Interviewer: What surface does this nanobody cover on its target, the DNA repair protein RadC from Negativicutes?

The target sequence is MNKDKPLMVRDLPTGERPREKLLSAGANNLSNAELLAILLRTGTKEDSVLRVAEKLLTQQKMYNGVCSLVNLSPQEMSKVKGIGIVKAVTICAALELGKRMLQQTVENEKIINSPATLAEFLMPRLRFEQKEQFMVVLLNMKNHIIANPVISVGSLNSAIVDAREIFKVAINYSAAALIMVHNHPSGDPTPSTEDINVTNKIAEAGNILDIKVLDHLIIGNDKYISLKEQGFF

The starting nanobody, numbered sequentially along the chain, is QVQLVESGGGLVRPGGSLRLSCAASGSSVSIYTMGWYRQAPGKQRELVARILTSGDTNYADSVKGRFTISRDNAKNAVYLQMNSLKPEDTAVYYCNARGWLNRSEEYWGQGTQVTVSS

Folding the sequences together gives this model.
Amino acid sequence: MNKDKPLMVRDLPTGERPREKLLSAGANNLSNAELLAILLRTGTKEDSVLRVAEKLLTQQKMYNGVCSLVNLSPQEMSKVKGIGIVKAVTICAALELGKRMLQQTVENEKIINSPATLAEFLMPRLRFEQKEQFMVVLLNMKNHIIANPVISVGSLNSAIVDAREIFKVAINYSAAALIMVHNHPSGDPTPSTEDINVTNKIAEAGNILDIKVLDHLIIGNDKYISLKEQGFF
Amino acid sequence: QVQLVESGGGLVRPGGSLRLSCAASGSSVSIYTMGWYRQAPGKQRELVARILTSGDTNYADSVKGRFTISRDNAKNAVYLQMNSLKPEDTAVYYCNARGWLNRSEEYWGQGTQVTVSS
């Protein structure tokens, strides 16, 4: 692009300047070039920071947009005029945080695919516990895990496991559903009569409150039982 | 969406053996309760065997000791080894996958014919 007098960011109306636009309208209203321009901070004598950001985004012939940056090293990014190693490292750090956020979302979805995958996720936390711990896995409307708080410690029975405490926590997290979980320190996940009775009591309360109890997992030593999968409720 | 394709059916003499295979695509068999059902002409479809996500298995009384269900996660397949076959085992055999948290997530194969006769 040939420019006799390049338009710099400071020449834009205040609401169009990337940093000010983010503050007034939110990050979701910025283009990828505008977001990168904020990270880059400055351009060159010849190119505005927006122009430098555009050049970075179009550097790779096979990829479009921000995805073109995924596999670039800081050295590769710094081949664009106006992007030194310090700016390139800043962009790489931002991209790495984004990758980690994406990977965490994918891992959470895998956790709730089956009783087996949830048990595998919880096993390291629970298999070595010397006392019974009762916890709930709280789910949103899309069955994504919101939280997994411990509700009580000690033998599972109606005196220790209180529907009011379970659903108070569930309501506080705005949960749409929950999965009950507890461990047997013996290592044997076979449900007791009390385990089944508590499950039925809590499931009934959940139906009334529109916070469904979807399952109850009992965690032993490298073994688990899903009460739903086994047909107990 | 999950697709299930059965194979391995056929004609066999009483006392013989067959191995049914169910190949799955679209998702892993490891996250479903997998099962084999059968339907003889004029009869209702009945459970033959199932394997839970835990690996636990259940069998109909009429096939216990003769049939074995297994799952191979690497091949994304479920098998039914049928030994000591009887004329009463003659039916169309169906593979089934049932989801955990969404009970409406249930898939069926097209079925494979098993015929046991002299």
């Amino acid at each position: 692009m040939n420019k006799d007098k390049p338009l710099m960011v400071r020449d834009l109306p205040t609401g169009e300047r990337p940093r000010e636009k983010l503050l007034s309208a939110g990050a979701n209203n910025l283009s990828n070039a505008e977001l990168l321009a904020i990270l880059l901070r400055t351009g060159t004598k010849e190119d505005s920071v927006l122009r430098v950001a555009e050049k970075l985004l179009t550097q790779q012939k096979m990829y479009n947009g921000v995805c073109s940056l995924v596999n670039l090293s800081p050295q590769e990014m710094s081949k664009v005029k106006g992007i030194g190693i310090v700016k390139a490292v800043t962009i790489c750090a931002a991209l790495e945080l984004g990758k980690r956020m994406l990977q965490q979302t994918v891992e959470n979805e895998k956790i709730i695919n089956s009783p087996a995958t949830l048990a595998e996720f919880l096993m390291p936390r629970l298999r070595f516990e010397q006392k019974e711990q009762f916890m709930v896995v709280l789910l949103n409307m899309k069955n994504h895990i919101i939280a997994n708080p411990v509700i009580s410690v000690g033998s599972l029975n109606s005196a220790i496991v209180d529907a009011r405490e379970i659903f108070k926590v569930a309501i506080n997290y705005s949960a749409a559903a929950l999965i009950m979980v507890h461990n047997h320190p013996s290592g044997d996940p076979t449900p007791s009569t009390e385990d089944i009775n508590v499950t039925n009591k809590i499931a009934e309360a959940g139906n009334i409150l529109d916070i469904k109890v979807l399952d109850h997992l009992i965690i032993g030593n490298d073994k688990y039982i899903s009460l739903k999968e086994q047909g107990f409720f | 969406q999950v697709q299930l394709v059965e194979s391995g059916g056929g004609l066999v003499r009483p006392g013989g053996s067959l191995r049914l295979s169910c190949a799955a695509s679209g998702s892993s068999v490891s996250i479903y309760t997998m099962g084999w059902y059968r339907q003889a002409p004029g009869k209702q479809r009945e459970l033959v065997a199932r394997i839970l996500t835990s690996g636990d298995t259940n069998y109909a009384d009429s096939v216990k000791g003769r049939f074995t269900i297994s799952r191979d996660n690497a091949k994304n397949a479920v098998y039914l080894q049928m030994n000591s076959l009887k004329p009463e085992d003659t039916a169309v055999y169906y593979c089934n996958a049932r989801g955990w948290l969404n009970r409406s997530e249930e898939y069926w194969g097209q079925g494979t014919q098993v015929t046991v006769s002299s």

Designer: It covers helices, strands and loops, from a hydrophobic patch around RadC's I179 and L214 to a polar stretch around Y224, E229 and Q230. Every structure and outcome here is a computational prediction, and none comes from an assay.

Interviewer: What does the mutant S30D/R50K/S54T do?

Designer: The binder's S30 grazes RadC's S114, R50 grazes E229, and S54 rests on Y224, hydrogen-bonding to it through the backbone. The predicted effect is strongly negative. No reliable pose emerges, so I cannot single out a replacement.

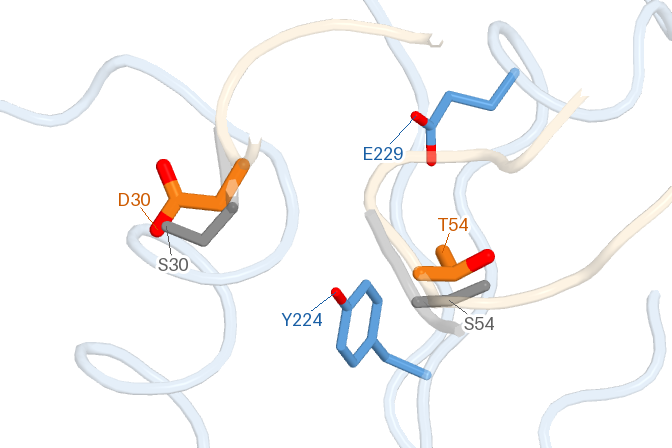
S54T and S30D near RadC's Y224 and E229, with old side chains gray, new ones orange and target residues blue. Throughout, dashed lines are the polar contacts of just the one model drawn; the discussion ignores those that don't recur across predictions.

Interviewer: And S30T/I31T/L52F?

Designer: Besides S30's light contact, I31 in CDR1 lies against RadC's N113 and S114, and L52 in CDR2 against E229. The modelled interface deteriorates. T31 keeps only N113, and although F52 adds Q230, the binder's D56 loses its hydrogen bond there and T53 leaves S114. The bulky ring may displace CDR2, but the replacements are not separated.

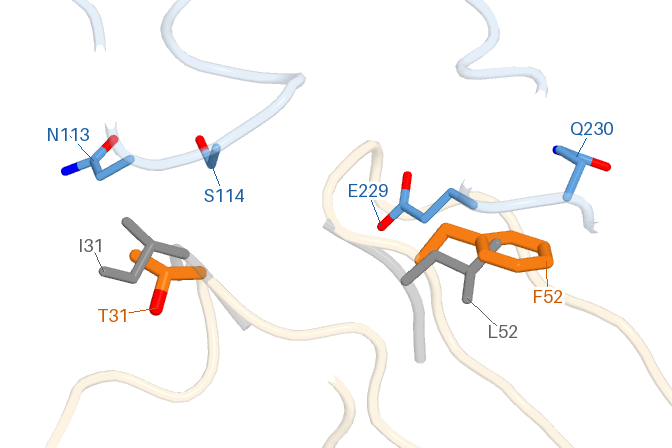
I31T and L52F beside RadC's N113, S114, E229 and Q230.

Interviewer: What about T33R/N58K/L101I?

Designer: T33 hydrogen-bonds to RadC's E229, N58 has no lasting partner, and L101 in CDR3 sits against I179 and L214. This mutant is predicted to bind better and becomes the incumbent. R33 only brushes E229, K58 has no stable contact, and I101 keeps just L214, so the contacts don't explain the gain.

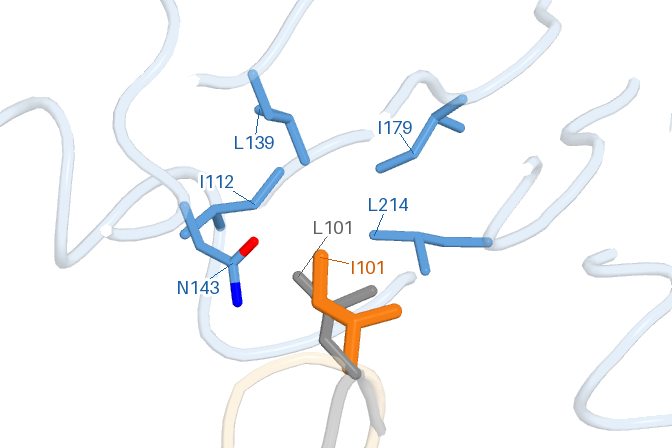
L101I among RadC's I112, L139, N143, I179 and L214.

Interviewer: What happens with R33V?

Designer: It removes the arginine brushing RadC's E229, and the result is a large predicted loss. Yet V33 nestles against E229, and the binder's W100 adds contact with N113. Losing a positive charge near a glutamate might matter in this background, though the contacts offer no clear cause.

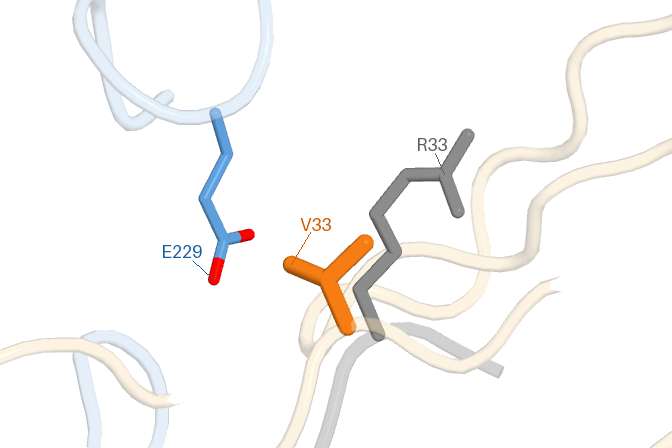
R33V next to RadC's E229.

Interviewer: How does S54N fare?

Designer: S54 has its backbone hydrogen bond and packing with RadC's Y224. The modelled interface improves, and N54 is carried forward. It keeps both interactions and adds a hydrogen bond to the backbone of Y224, probably because the amide reaches farther than serine's hydroxyl.

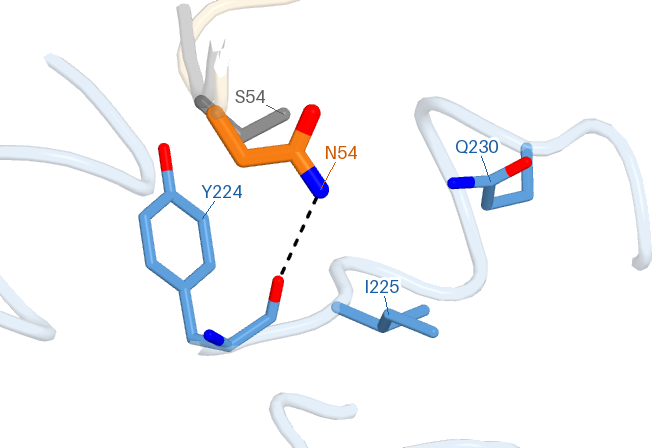
S54N with RadC's Y224, I225 and Q230.

Interviewer: And R33V/R98E/R103E?

Designer: R33 skims RadC's E229, while R98 and R103 in CDR3 have no persistent partners. This is expected to be a stronger binder, and all three replacements enter the incumbent. E103 forms salt bridges with RadC's K212 and K228, V33 rests on E229, and E98 remains unpaired. The binder's K58 also gains a hydrogen bond to Q230, and W100's backbone one to K228. Acid facing two lysines is a plausible reason, though it is not isolated. Since R33V alone was a predicted loss, its effect seems to depend on its company.

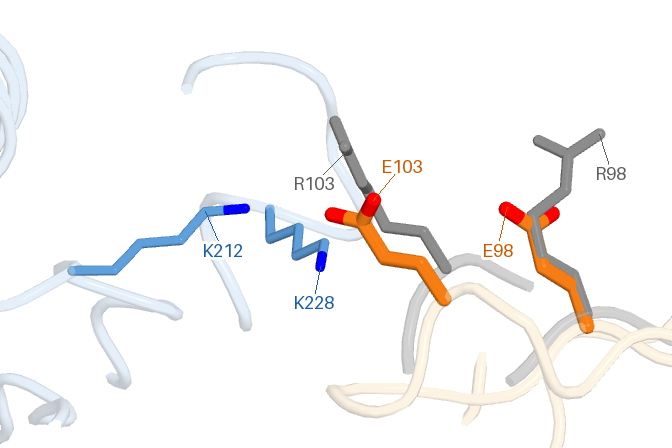
R103E and R98E with RadC's K212 and K228.

Interviewer: What comes of V33W/T53S/I101A?

Designer: V33 contacts RadC's E229, and I101 contacts N143 and L214. T53 in CDR2 lies against P115 and E229, and hydrogen-bonds to Y224 and E229 through both side chain and backbone. The mutant is predicted to bind far worse, with no dependable pose. Crowding at 33 or lost packing at 53 and 101 could each contribute.

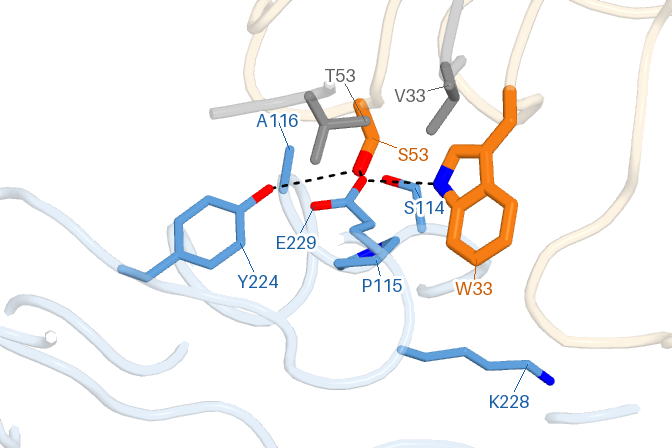
T53S and V33W near RadC's S114, P115, A116, Y224, K228 and E229.

Interviewer: How about I31L/T53L/I101M?

Designer: I31 covers RadC's N113 and S114, T53 bonds to Y224 and E229, and I101 meets N143 and L214. The predicted loss is large, and the binder finds no convincing placement. Leucine lacks threonine's hydroxyl, which makes T53L a suspect.

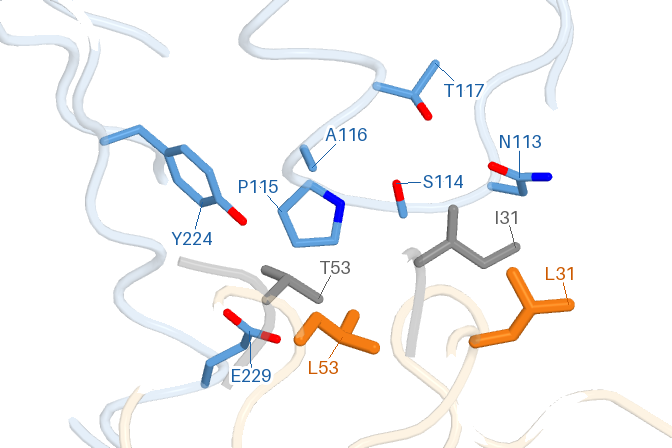
T53L and I31L near RadC's N113, S114, P115, A116, T117, Y224 and E229.

Interviewer: What does R50K do by itself?

Designer: R50 in CDR2 just reaches RadC's E229. Predicted binding is essentially unchanged, so the incumbent stays. K50 has no regular partner, while the binder's K58 gains a hydrogen bond to Q230's backbone. The arginine's contact apparently matters little.

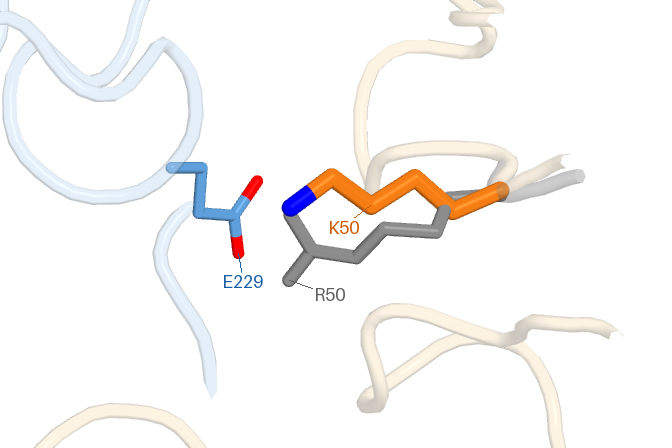
R50K near RadC's E229.

Interviewer: And I31L by itself?

Designer: I31 leans on RadC's N113 and S114. The predicted effect is neutral, and I31 is retained. Leucine makes the same contacts, so either shape seems to fit. That points to T53L or I101M in the preceding triple mutant.

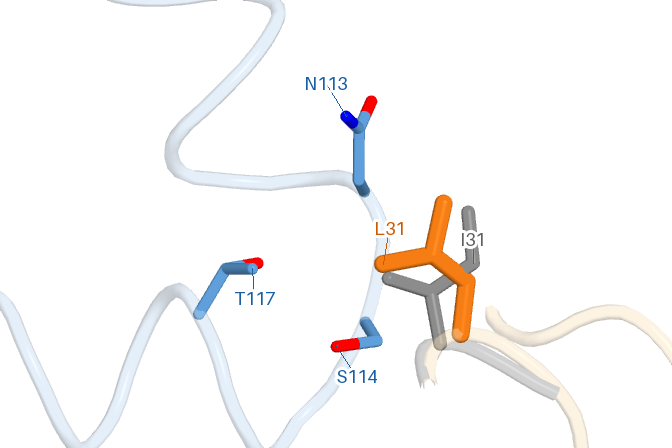
I31L beside RadC's N113, S114 and T117.

Interviewer: What about T53R?

Designer: T53 touches RadC's P115 and holds its hydrogen bonds to Y224 and E229. The modelled interface deteriorates sharply. R53 still meets P115 and forms a salt bridge with E229, but the threonine's hydrogen bonds vanish. The binder's V33 and L52 lose their packing, while W100 picks up L217 and I101 picks up I112. The long side chain probably shifts the binder, and a salt bridge does not compensate.

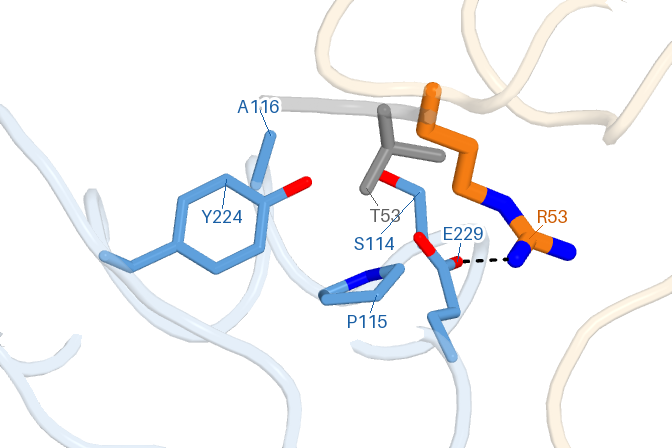
T53R among RadC's S114, P115, A116, Y224 and E229.

Interviewer: How does L52R/N54R/I101L do?

Designer: L52 lies across RadC's E229 and Q230, N54 bonds to Y224, and I101 touches N143 and L214. A much weaker binder is expected, and no pose is trustworthy. Leucine at 101 was compatible with the starting pose, so I suspect the arginines crowd CDR2.

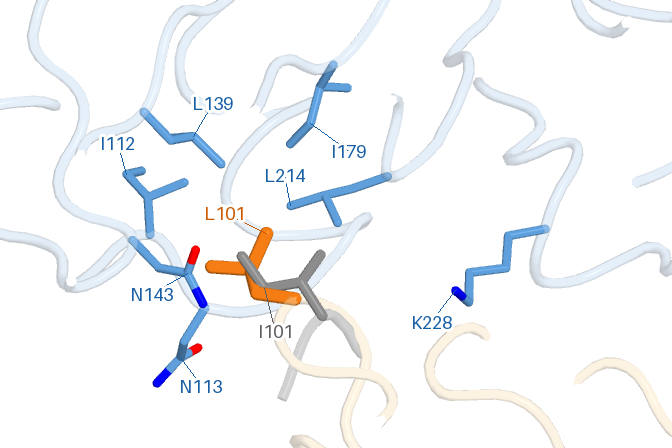
I101L among RadC's I112, N113, L139, N143, I179, L214 and K228.

Interviewer: And S30M/T53K/K58L?

Designer: S30 now grazes RadC's A116, T53 bonds to Y224 and E229, and K58 to Q230. The predicted effect is heavily negative. Without a credible pose the cause is uncertain, but lysine at 53 may disrupt the site much as arginine does.

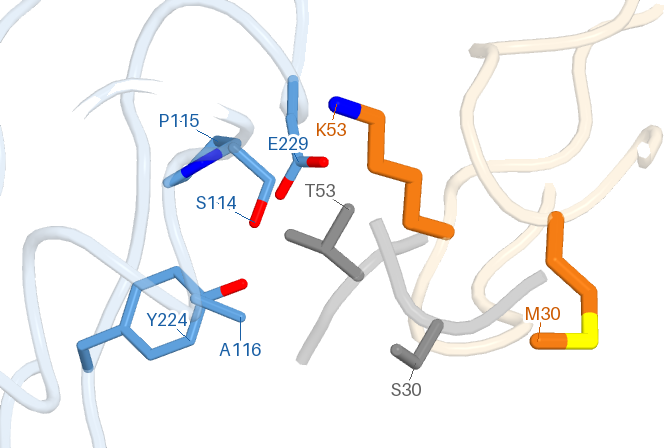
T53K and S30M near RadC's S114, P115, A116, Y224 and E229.

Interviewer: What does S30G do?

Designer: S30 has only its faint contact with RadC's A116. The modelled interface holds level, and the incumbent stands. Glycine grazes A116 too, suggesting the hydroxyl contributes little.

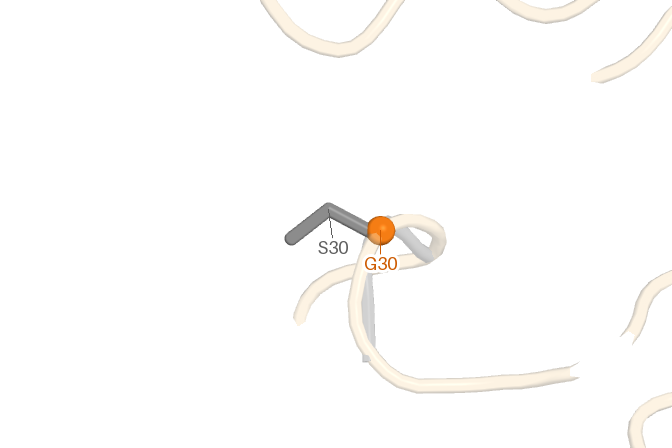
S30G, with no target residue close enough to be drawn.

Interviewer: Which design is best overall?

Designer: The incumbent, carrying T33V/S54N/N58K/R98E/L101I/R103E, has a confidently modelled interface and is predicted to bind far better than the start.

Its sequence is QVQLVESGGGLVRPGGSLRLSCAASGSSVSIYVMGWYRQAPGKQRELVARILTNGDTKYADSVKGRFTISRDNAKNAVYLQMNSLKPEDTAVYYCNAEGWINESEEYWGQGTQVTVSS

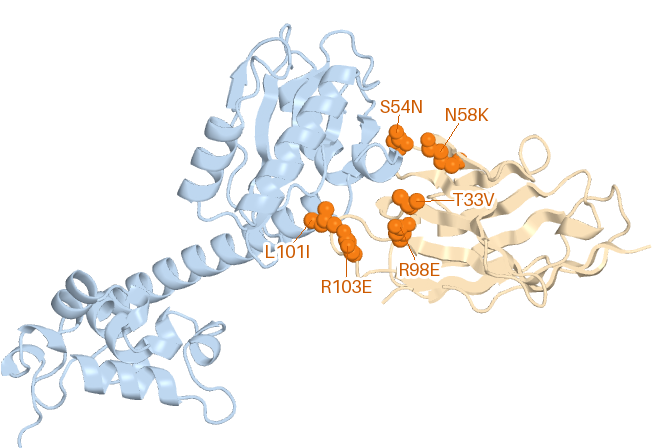
The final complex, with RadC pale blue, the binder pale orange and side chains that differ from the start as orange spheres.

Interviewer: So what does this target want from a binder?

Designer: In CDR2, the predictions favor threonine at 53 and asparagine at 54, compact hydrogen-bonding residues for RadC's Y224 and E229, with the binder's L52, D56 and K58 meeting Q230. In CDR3, they keep the never-varied W100 against RadC's I112, P115, L118 and I179, bonded to D215, along with an aliphatic residue at 101 for L214 and glutamate at 103 for K212 and K228. Binder position 31 accepts isoleucine or leucine, 30 and 50 tolerate glycine and lysine respectively, and valine at 33 depends on context. Above all, they disfavor long side chains at 53, even one that offers E229 a salt bridge.